Target, Holliday junction resolvase from Bacillota: MTNSINIVINGEPVPQPRPRFARRGKHVTAYDPINSKGYKVLVRVSVRNQYHDEPLTGPLHVELDVYRPIQKSLSKKERAKRLSGAHRPVVKGDIDNYFKAVTDACTGLLWVDDAQIVSTRSNKYYSDKPRVELSVTEIKEITR

Starting antibody Fv, numbered sequentially along each chain: VH: QVQLQESGPGLVKPSETLSLTCTVSGFSISSYFLHWVRQAPGKGLEWLGVIYGSGYTRYNTPFTSRLTISVDTSKNQFSLKLSSVTAADTAVYYCARRDKQAFDHWGQGTLVTVSS VL: EIVLTQSPDFQSVTPKEKVTITCRASQSVFYPLHWYQQKPDQSPKLLIKHESTLESGIPSRFSGSGSGTDFTLTINSLEAEDAATYYCQQNYAAAGTFGQGTKLEIK

Predicted starting complex, target first:
């Protein structure tokens, strides 16, 4: 029987940005911006509060639903369409960058290595309650 | 009951390889993260590395070129090899099991002295 | 890389006193932090896991607290058998890091 770990990360989702680079003499170093570091800490706090066991070690299916905030300056009609899901986010923040930010933060807590993730499903939505919903399922091998 | 026991030579010559084995009982070795930690005389604990399953390993940065951790599931054993030792590698060596992210069981430790 | 710095390095203590040991992480990364007790010539023993959860069989006079960068181990009424060296340890991703230790001796 397959069991799923379900995690809710409350707060405005922050996608993984392009790496920034700093020159140190003739060498270039990649690093994360401060906003991304803060979001990854929020993810880890959320995961630690909701999952207390060892990291999973087998192949994983990961589902990610991203809920972006709805801007206050919208017409009532546009706001209603966003709440219903009729209009979904098509600007700023690619879904793969949200996935990378969240899964990078989970490494060492939910799983050992993100190479374990062999299957995914991801969605972007709007919501009055900005958050990320994360589902992790260990895929059982079928032995013949 | 859970037990871990270190074994190996207590004396190793400089430049040679330190080799230790941890024999476990009371649990399946393949189901836990298993660690090596050492303690030089009068000093603190120093994490060396971890093994999980048949081969996932990670080593503390200063040891990456000299340290190998391996597992033999048929014998319920995992092992440490530290190459090119010096007097600075004289320590008590512990094996430890990790469960729920903490080291819940430790071996008794074995002193290894590096001396001519 | 995370460095854990304990304070004090050494403390001479009297039975029945309240003792506080601190552990400071060089960064706030929110990986789990644990406390271990090591008596002379013995292996370390897990006291507290995940900052504040008392391990089974550990006396209730031990407690832990803290988050972010600042963590505390408290012994509320010291007993003679508590003379030992205490270590904090944080998982950083899959790796482990220990503080340098705090030695408690009985006056």
């Amino acid at each position: 029987m397959t069991n799923s770990i379900n995690i809710v990360i409350n707060g405005e989702p922050v996608p993984q940005p392009r790496p920034r680079f700093a020159r140190r003499g003739k060498h270039v170093t990649a690093y994360d911006p401060i906003n991304s570091k803060g979001y990854k800490v929020l993810v880890r706090v959320s995961v630690r509060n909701q999952y207390h066991d060892e990291p999973l070690t087998g192949p994983l299916h990961v589902e990610l639903d991203v809920y972006r905030p709805i801007q206050k300056s919208l017409s009532k009609k546009e706001r209603a369409k966003r709440l219903s899901g009729a209009h979904r986010p098509v600007v700023k923040g690619d879904i793969d960058n949200y996935f990378k930010a969240v899964t990078d933060a989970c490494t060492g807590l939910l799983w050992v290595d993100d190479a374990q993730i062999v299957s995914t499903r991801s969605n972007k939505y709007y919501s009055d309650k900005p958050r990320v919903e994360l589902s992790v399922t260990e895929i059982k091998e079928i032995t013949r | 009951q859970v037990q871990l026991q270190e074994s190996g030579p207590g004396l190793v010559k400089p430049s040679e390889t330190l080799s230790l084995t941890c024999t476990v009982s009371g649990f399946s070795i393949s189901s836990y993260f298993l660690h090596w930690v050492r303690q030089a005389p009068g000093k603190g604990l120093e994490w060396l590395g971890v093994i999980y399953g048949s081969g996932y390993t990670r080593y503390n940065t200063p040891f990456t070129s000299r340290l190998t951790i391996s597992v033999d599931t048929s014998k319920n054993q995992f092992s440490l090899k530290l190459s090119s030792v010096t007097a600075a590698d004289t320590a008590v060596y512990y094996c430890a099991r990790r469960d729920k992210q903490a080291f819940d069981h430790w071996g008794q430790g074995t002193l290894v002295t590096v001396s001519s | 890389e995370i460095v854990l710095t304990q304070s004090p390095d050494f403390q001479s203590v009297t039975p029945k006193e309240k003792v506080t040991i601190t552990c400071r992480a060089s960064q706030s990364v929110f990986y789990p932090l644990h406390w271990y007790q090591q008596k002379p010539d013995q292996s370390p023993k897990l006291l507290i896991k995940h900052e504040s959860t008392l391990e089974s069989g550990i006396p209730s006079r031990f407690s832990g607290s803290g988050s972010g960068t600042d963590f505390t181990l408290t012994i509320n009424s010291l007993e003679a058998e508590d003379a030992a060296t205490y270590y904090c340890q944080q998982n950083y991703a899959a790796a482990g890091t220990f503080g340098q230790g705090t030695k408690l001796e009985i006056k």

All structures and binding effects described here are computed predictions, and none has been tested experimentally.

## Trial 1

What happens when VH Y56F removes a hydroxyl from CDR-H2?

Result: The modelled interaction gets weaker. VH Tyr56 rests against target Val112. Phenylalanine keeps the ring, which suggests that the hydroxyl matters, but the variant cannot be placed reliably and the original contact does not explain the loss. The starting design remains the current lead.

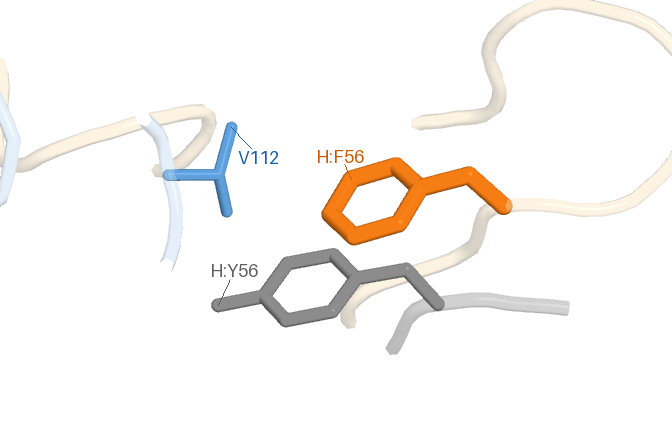
VH Y56F beside target Val112, with the old side chain gray, the new one orange and the target blue. Here and below, any dashes link polar atoms that lie close in one sampled model; a bond that most other predictions lack is treated as absent in the text.

## Trial 2

How does the design respond to VH D99Y + VL F30I?

Result: The pair is predicted to diminish binding sharply. VH Asp99 only grazes target Glu54, whereas VL Phe30 lies against target Val41 and Val45 and hydrogen-bonds through its backbone to target Arg48. No dependable binding geometry emerges. Isoleucine may cover the two helical valines less well, though either substitution could be responsible.

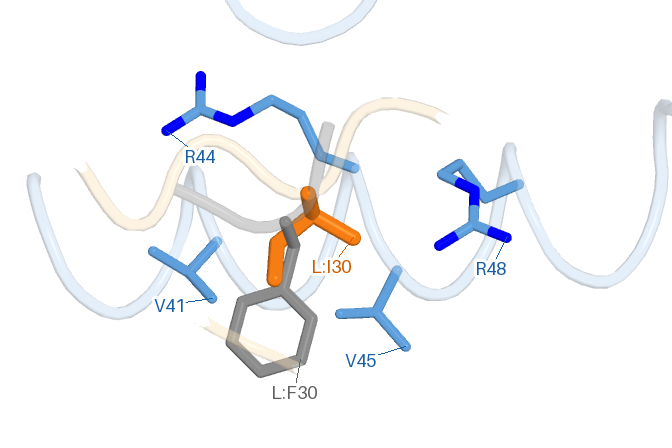
VL F30I with target Val41, Arg44, Val45 and Arg48.

## Trial 3

What follows from introducing two lysines, VH R98K + VL Y31K?

Result: The modelled interface deteriorates badly. VH Arg98 forms a salt bridge with target Glu54, while VL Tyr31 contacts target Arg44 and Leu109 and hydrogen-bonds to the Thr107 backbone. The new contacts are uncertain. VL Lys31 might be repelled by the nearby target arginines, but its effect cannot be separated from that of VH Lys98.

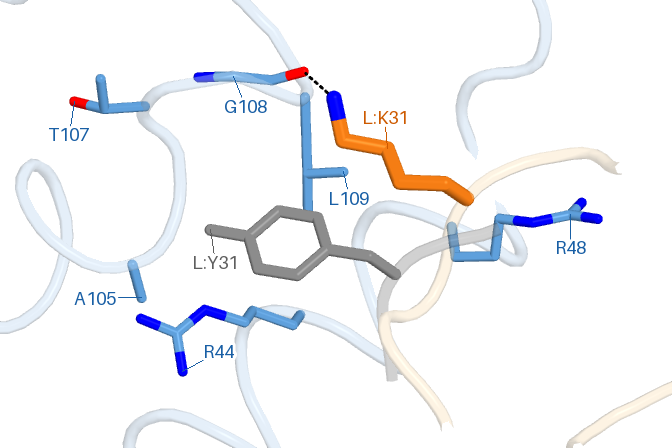
VL Y31K with target Arg44, Arg48, Thr107 and Leu109.

## Trial 4

How do larger aromatics fare in VL S28W + VL H50Y?

Result: They are predicted to destabilize the complex severely. VL Ser28 just reaches target Val41, and VL His50 brushes target Arg48 and His52. Such light contact need not mean spare room. Crowding is plausible, although no trustworthy structure of the variant is available to show it.

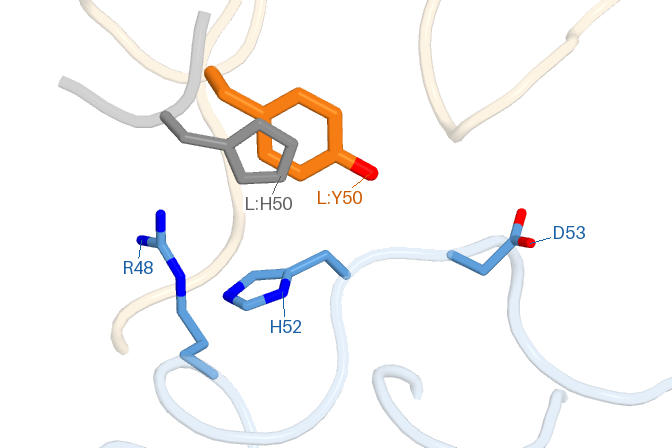
VL H50Y with target Arg48, His52 and Asp53.

## Trial 5

What does trimming a CDR-L1 side chain with VL Y31A do?

Result: The modelled interaction gets stronger. Alanine gives up the tyrosine's packing and its hydrogen bond to the target Thr107 backbone, and only skims target Arg48 and Leu109. However, VL Tyr92 now bonds to that backbone, VL Phe30 gains contact with target Arg44, and VH Tyr56 meets target Thr57.

In exchange, VH Phe33 and VH Tyr52 lose their packing against target Val112 and Thr57, respectively, and VH Lys100 loses a backbone hydrogen bond to target Glu54. Removing the ring seems to let the antibody settle differently. This variant becomes the current lead.

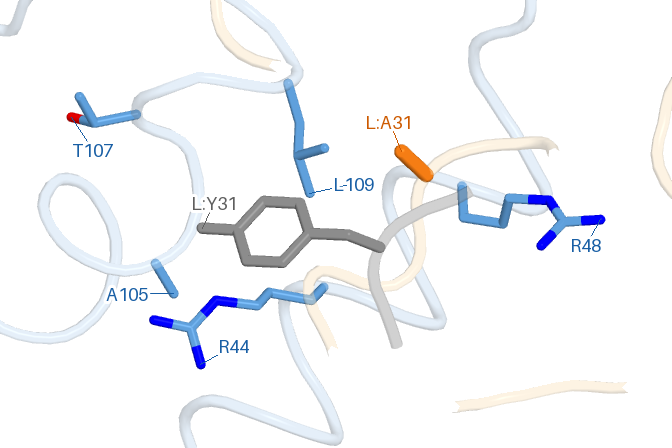
VL Y31A with target Arg44, Arg48, Thr107 and Leu109.

## Trial 6

What is the effect of VH Y52N + VH R58Y in CDR-H2?

Result: Predicted binding diminishes greatly. In the current lead, VH Tyr52 and VH Arg58 make only glancing contact with target Thr57 and Val112, respectively. These contacts do not explain so large a loss, and the variant's placement is unresolved.

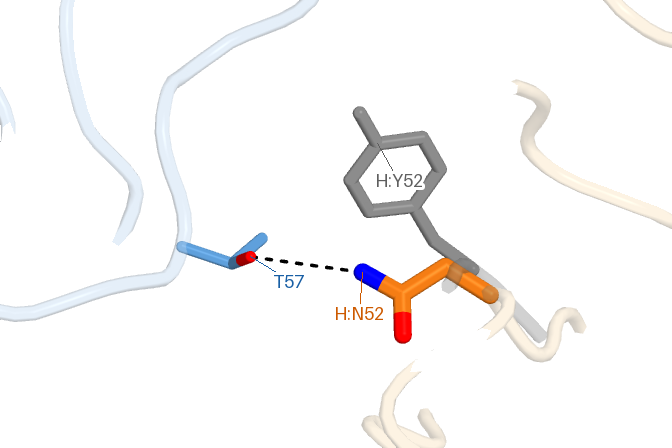
VH Y52N beside target Thr57.

## Trial 7

How does a positive charge in CDR-L3, VL Y92K, affect the complex?

Result: The modelled interaction gets much weaker. VL Tyr92 lies against target Gly108 and hydrogen-bonds to the Thr107 backbone. Glycine leaves the main chain accessible to a flat ring, and a flexible, charged lysine is probably a poor replacement, though its position is uncertain.

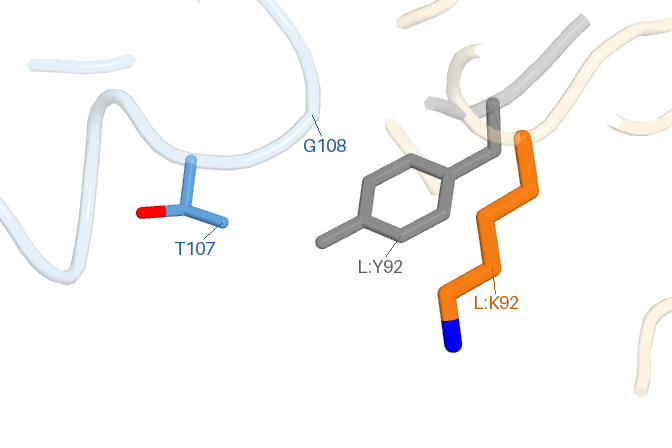
VL Y92K with target Thr107 and Gly108.

## Trial 8

What if VL E51D shortens an acidic side chain in CDR-L2?

Result: Predicted binding is essentially unchanged. Aspartate keeps the salt bridge that glutamate makes with target Arg48, so charge appears to matter more than length. VH Gln101 gains packing against target Asp53 and Glu54 without a clear net benefit, and the current lead keeps VL Glu51.

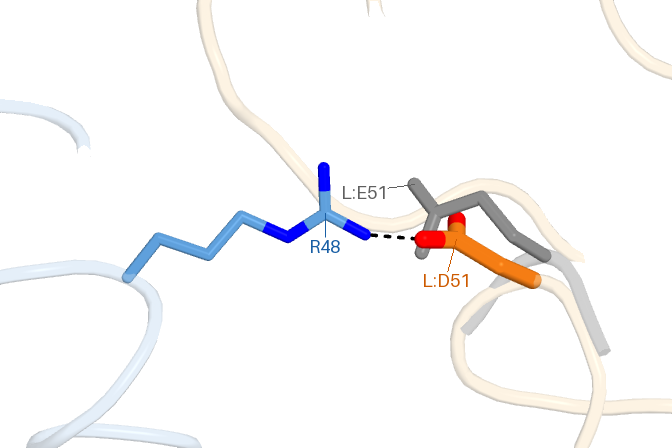
VL E51D beside target Arg48.

## Trial 9

How does a small, neutral amide perform in VL Y92N?

Result: The substitution is predicted to destabilize the complex greatly. Asparagine can donate a hydrogen bond, but it may be too short to reach the target Thr107 backbone, and it has no ring to cover Gly108. As with lysine, no reliable arrangement emerges, which points to the missing ring as a shared problem.

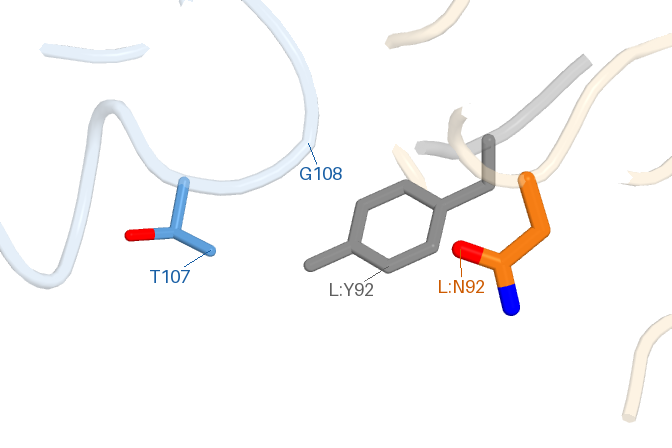
VL Y92N with target Thr107 and Gly108.

## Trial 10

What comes of VH Q101R, which puts a positive charge near two acidic target residues?

Result: The modelled interface deteriorates sharply. VH Gln101 in CDR-H3 hydrogen-bonds to the backbone of target Asp53, and its own backbone bonds to target Glu54. Arginine's contacts cannot be assigned, but its extra length may upset this close fit despite the complementary charge.

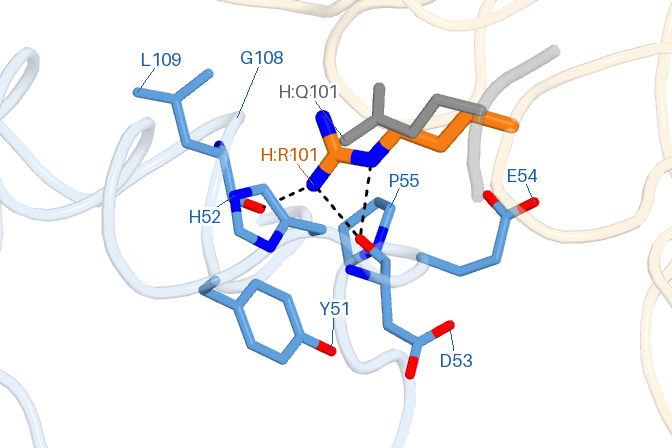
VH Q101R with target His52, Asp53, Glu54 and Pro55.

## Trial 11

How does the more hydrophobic pair VH Y56F + VL P32L behave?

Result: It is predicted to diminish binding severely. VH Tyr56 contacts target Thr57 and Val112, and VL Pro32 sits against target Arg48. The variant has no convincing placement. Leucine could alter a loop shape that proline holds, but VH Y56F was already unfavorable in the starting design, so both may contribute.

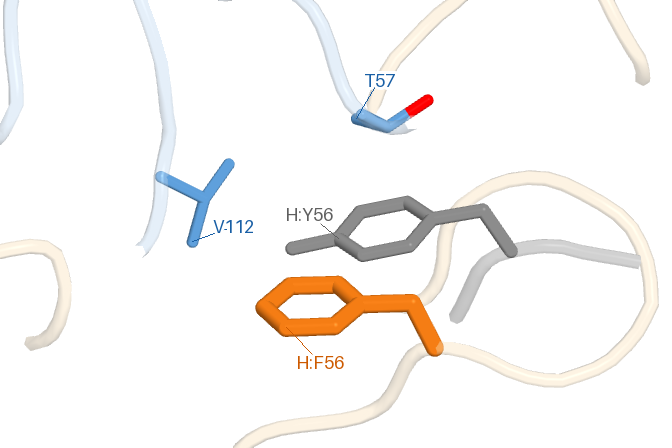
VH Y56F with target Thr57 and Val112.

## Trial 12

What does a longer side chain bring in VL A93Q?

Result: The modelled interaction becomes far weaker. VL Ala93 nestles against target Val112 and shares a backbone-to-backbone hydrogen bond with target Gly108. That bond requires the main chains to approach closely. Glutamine may hold them apart, although its contacts remain undetermined.

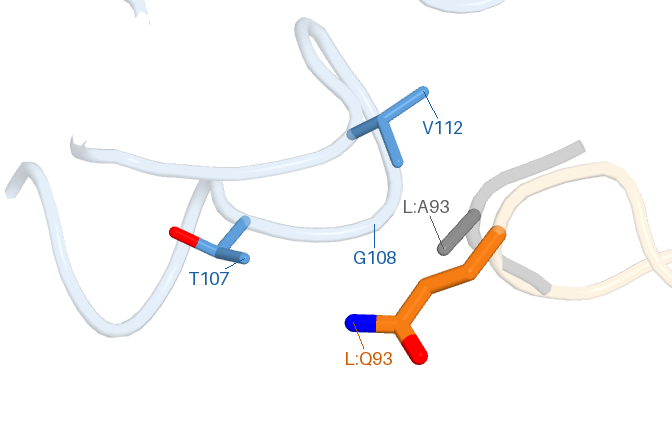
VL A93Q with target Thr107, Gly108 and Val112.

## Trial 13

How does a compact, nonpolar residue fare in VH Q101V?

Result: Valine is predicted to destabilize the complex markedly. It cannot reproduce glutamine's side-chain hydrogen bond to the target Asp53 backbone, and its branching may disturb the backbone bond to Glu54. The geometry is uncertain, but together with arginine it suggests that both glutamine's size and its amide matter.

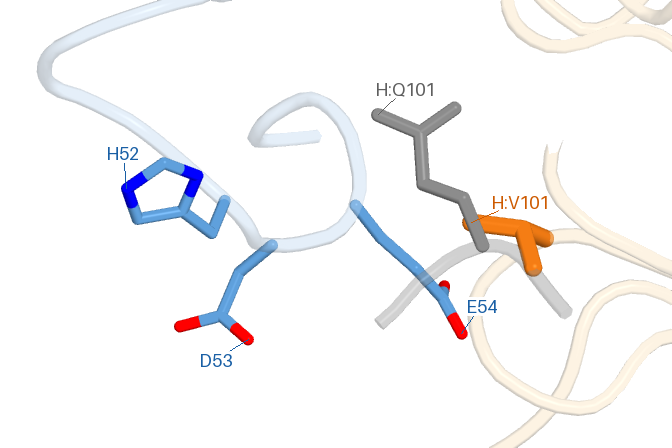
VH Q101V with target His52, Asp53 and Glu54.

## Trial 14

What happens when VH R98Y exchanges a charge for a ring?

Result: The modelled interface deteriorates greatly. VH Arg98 both leans on target Glu54 and forms a salt bridge with it. Tyrosine, which cannot be positioned with confidence, removes the charge while remaining bulky, and its rigid ring may fit poorly beside the carboxylate.

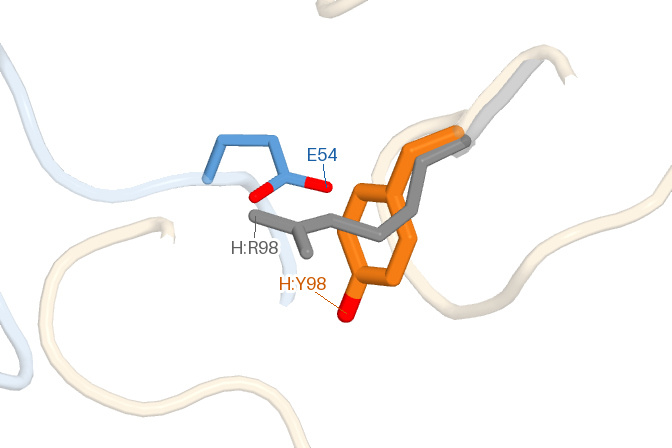
VH R98Y beside target Glu54, with the variant laid onto the earlier design's pose.

## Trial 15

What is the combined effect of VH R98S + VL Y92F?

Result: The pair is predicted to boost binding. VH Ser98 replaces the salt bridge to target Glu54 with a hydrogen bond. VL Phe92 loses the bond to the target Thr107 backbone, but keeps contact with Gly108 and adds Leu109. Meanwhile, VH Lys100 gains packing against target His52 and Asp53, and VH Gln101 against Glu54.

Serine may let CDR-H3 approach more closely, while phenylalanine may suit the nonpolar leucine. Neither is tested alone, so the credit belongs to the pair, and both join VL Y31A in the current lead.

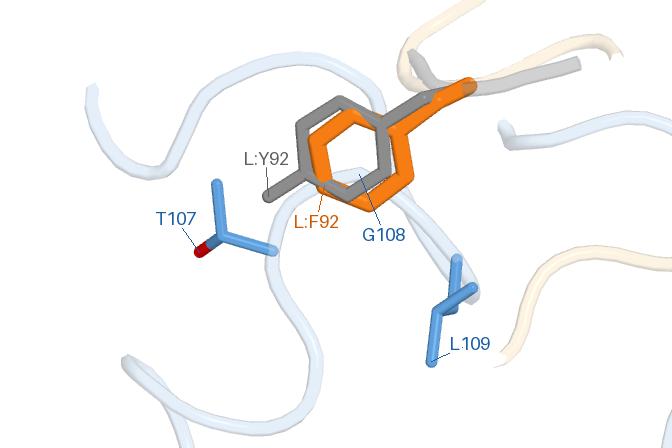
VL Y92F with target Thr107, Gly108 and Leu109.

## Trial 16

What follows when VL P32R + VL F92Y adds a charge and restores a hydroxyl?

Result: The modelled interaction gets far weaker. VL Pro32 rests against target Arg48, and VL Phe92 against target Gly108 and Leu109. The new contacts are unreliable. Because earlier leads accommodate VL Tyr92, the likelier cause is VL Arg32, which may repel target Arg48 and loosen CDR-L1, though the two effects are not isolated.

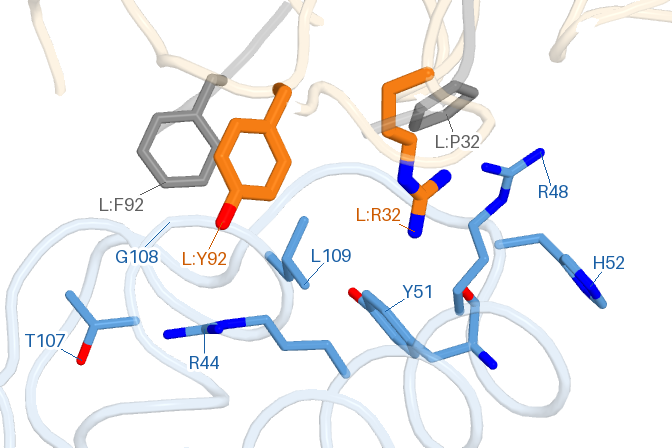
VL P32R + VL F92Y with target Arg44, Arg48, Gly108 and Leu109, with the variant laid onto the earlier design's pose.

## What the predictions favor

The best design of the series carries VH R98S + VL Y31A + VL Y92F. Its modelled interaction is much stronger than that of the starting design, and its interface is predicted with moderate confidence.

Final sequence: VH: QVQLQESGPGLVKPSETLSLTCTVSGFSISSYFLHWVRQAPGKGLEWLGVIYGSGYTRYNTPFTSRLTISVDTSKNQFSLKLSSVTAADTAVYYCARSDKQAFDHWGQGTLVTVSS VL: EIVLTQSPDFQSVTPKEKVTITCRASQSVFAPLHWYQQKPDQSPKLLIKHESTLESGIPSRFSGSGSGTDFTLTINSLEAEDAATYYCQQNFAAAGTFGQGTKLEIK

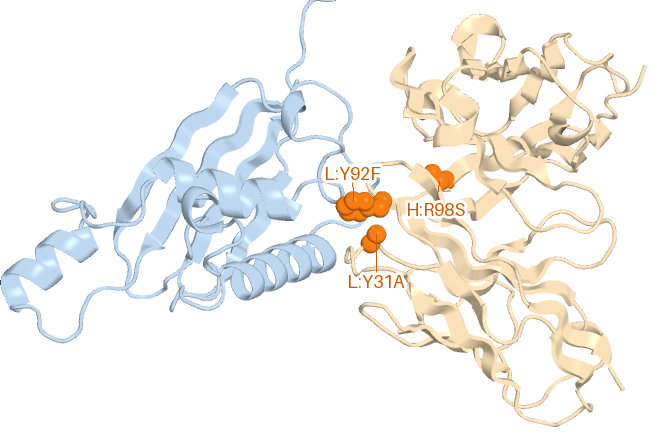
The whole final complex, with the target pale blue, the binder pale orange and the side chains that differ from the start as orange spheres.

Along the target helix, the predictions favor an aromatic VL Phe30 over Val41, Arg44 and Val45. Target Arg48 is met by a compact VL Pro32 and an acid at VL position 51, where glutamate and aspartate perform alike. VL position 31 does better with alanine than with tyrosine.

At the target loop containing Gly108 and Leu109, they favor a ring at VL position 92 and a small VL Ala93 that permits backbone hydrogen bonding. At the target's acidic loop, they favor VH Gln101 bonding to Asp53 and Glu54, with a small, polar VH Ser98, at least alongside VL Phe92. In the final model, VH Lys100 adds a salt bridge to target Asp53, and the rings of VH Phe33 and VH Tyr56 cover target Thr57.

The predictions argue against losing the ring at VL position 92, enlarging VL Ala93, replacing VH Gln101, removing the VH Tyr56 hydroxyl or placing tyrosine at VH position 98. Less directly, the paired substitutions warn against positive charges near target Arg44 and Arg48, and against bulky aromatics at positions that only brush the target.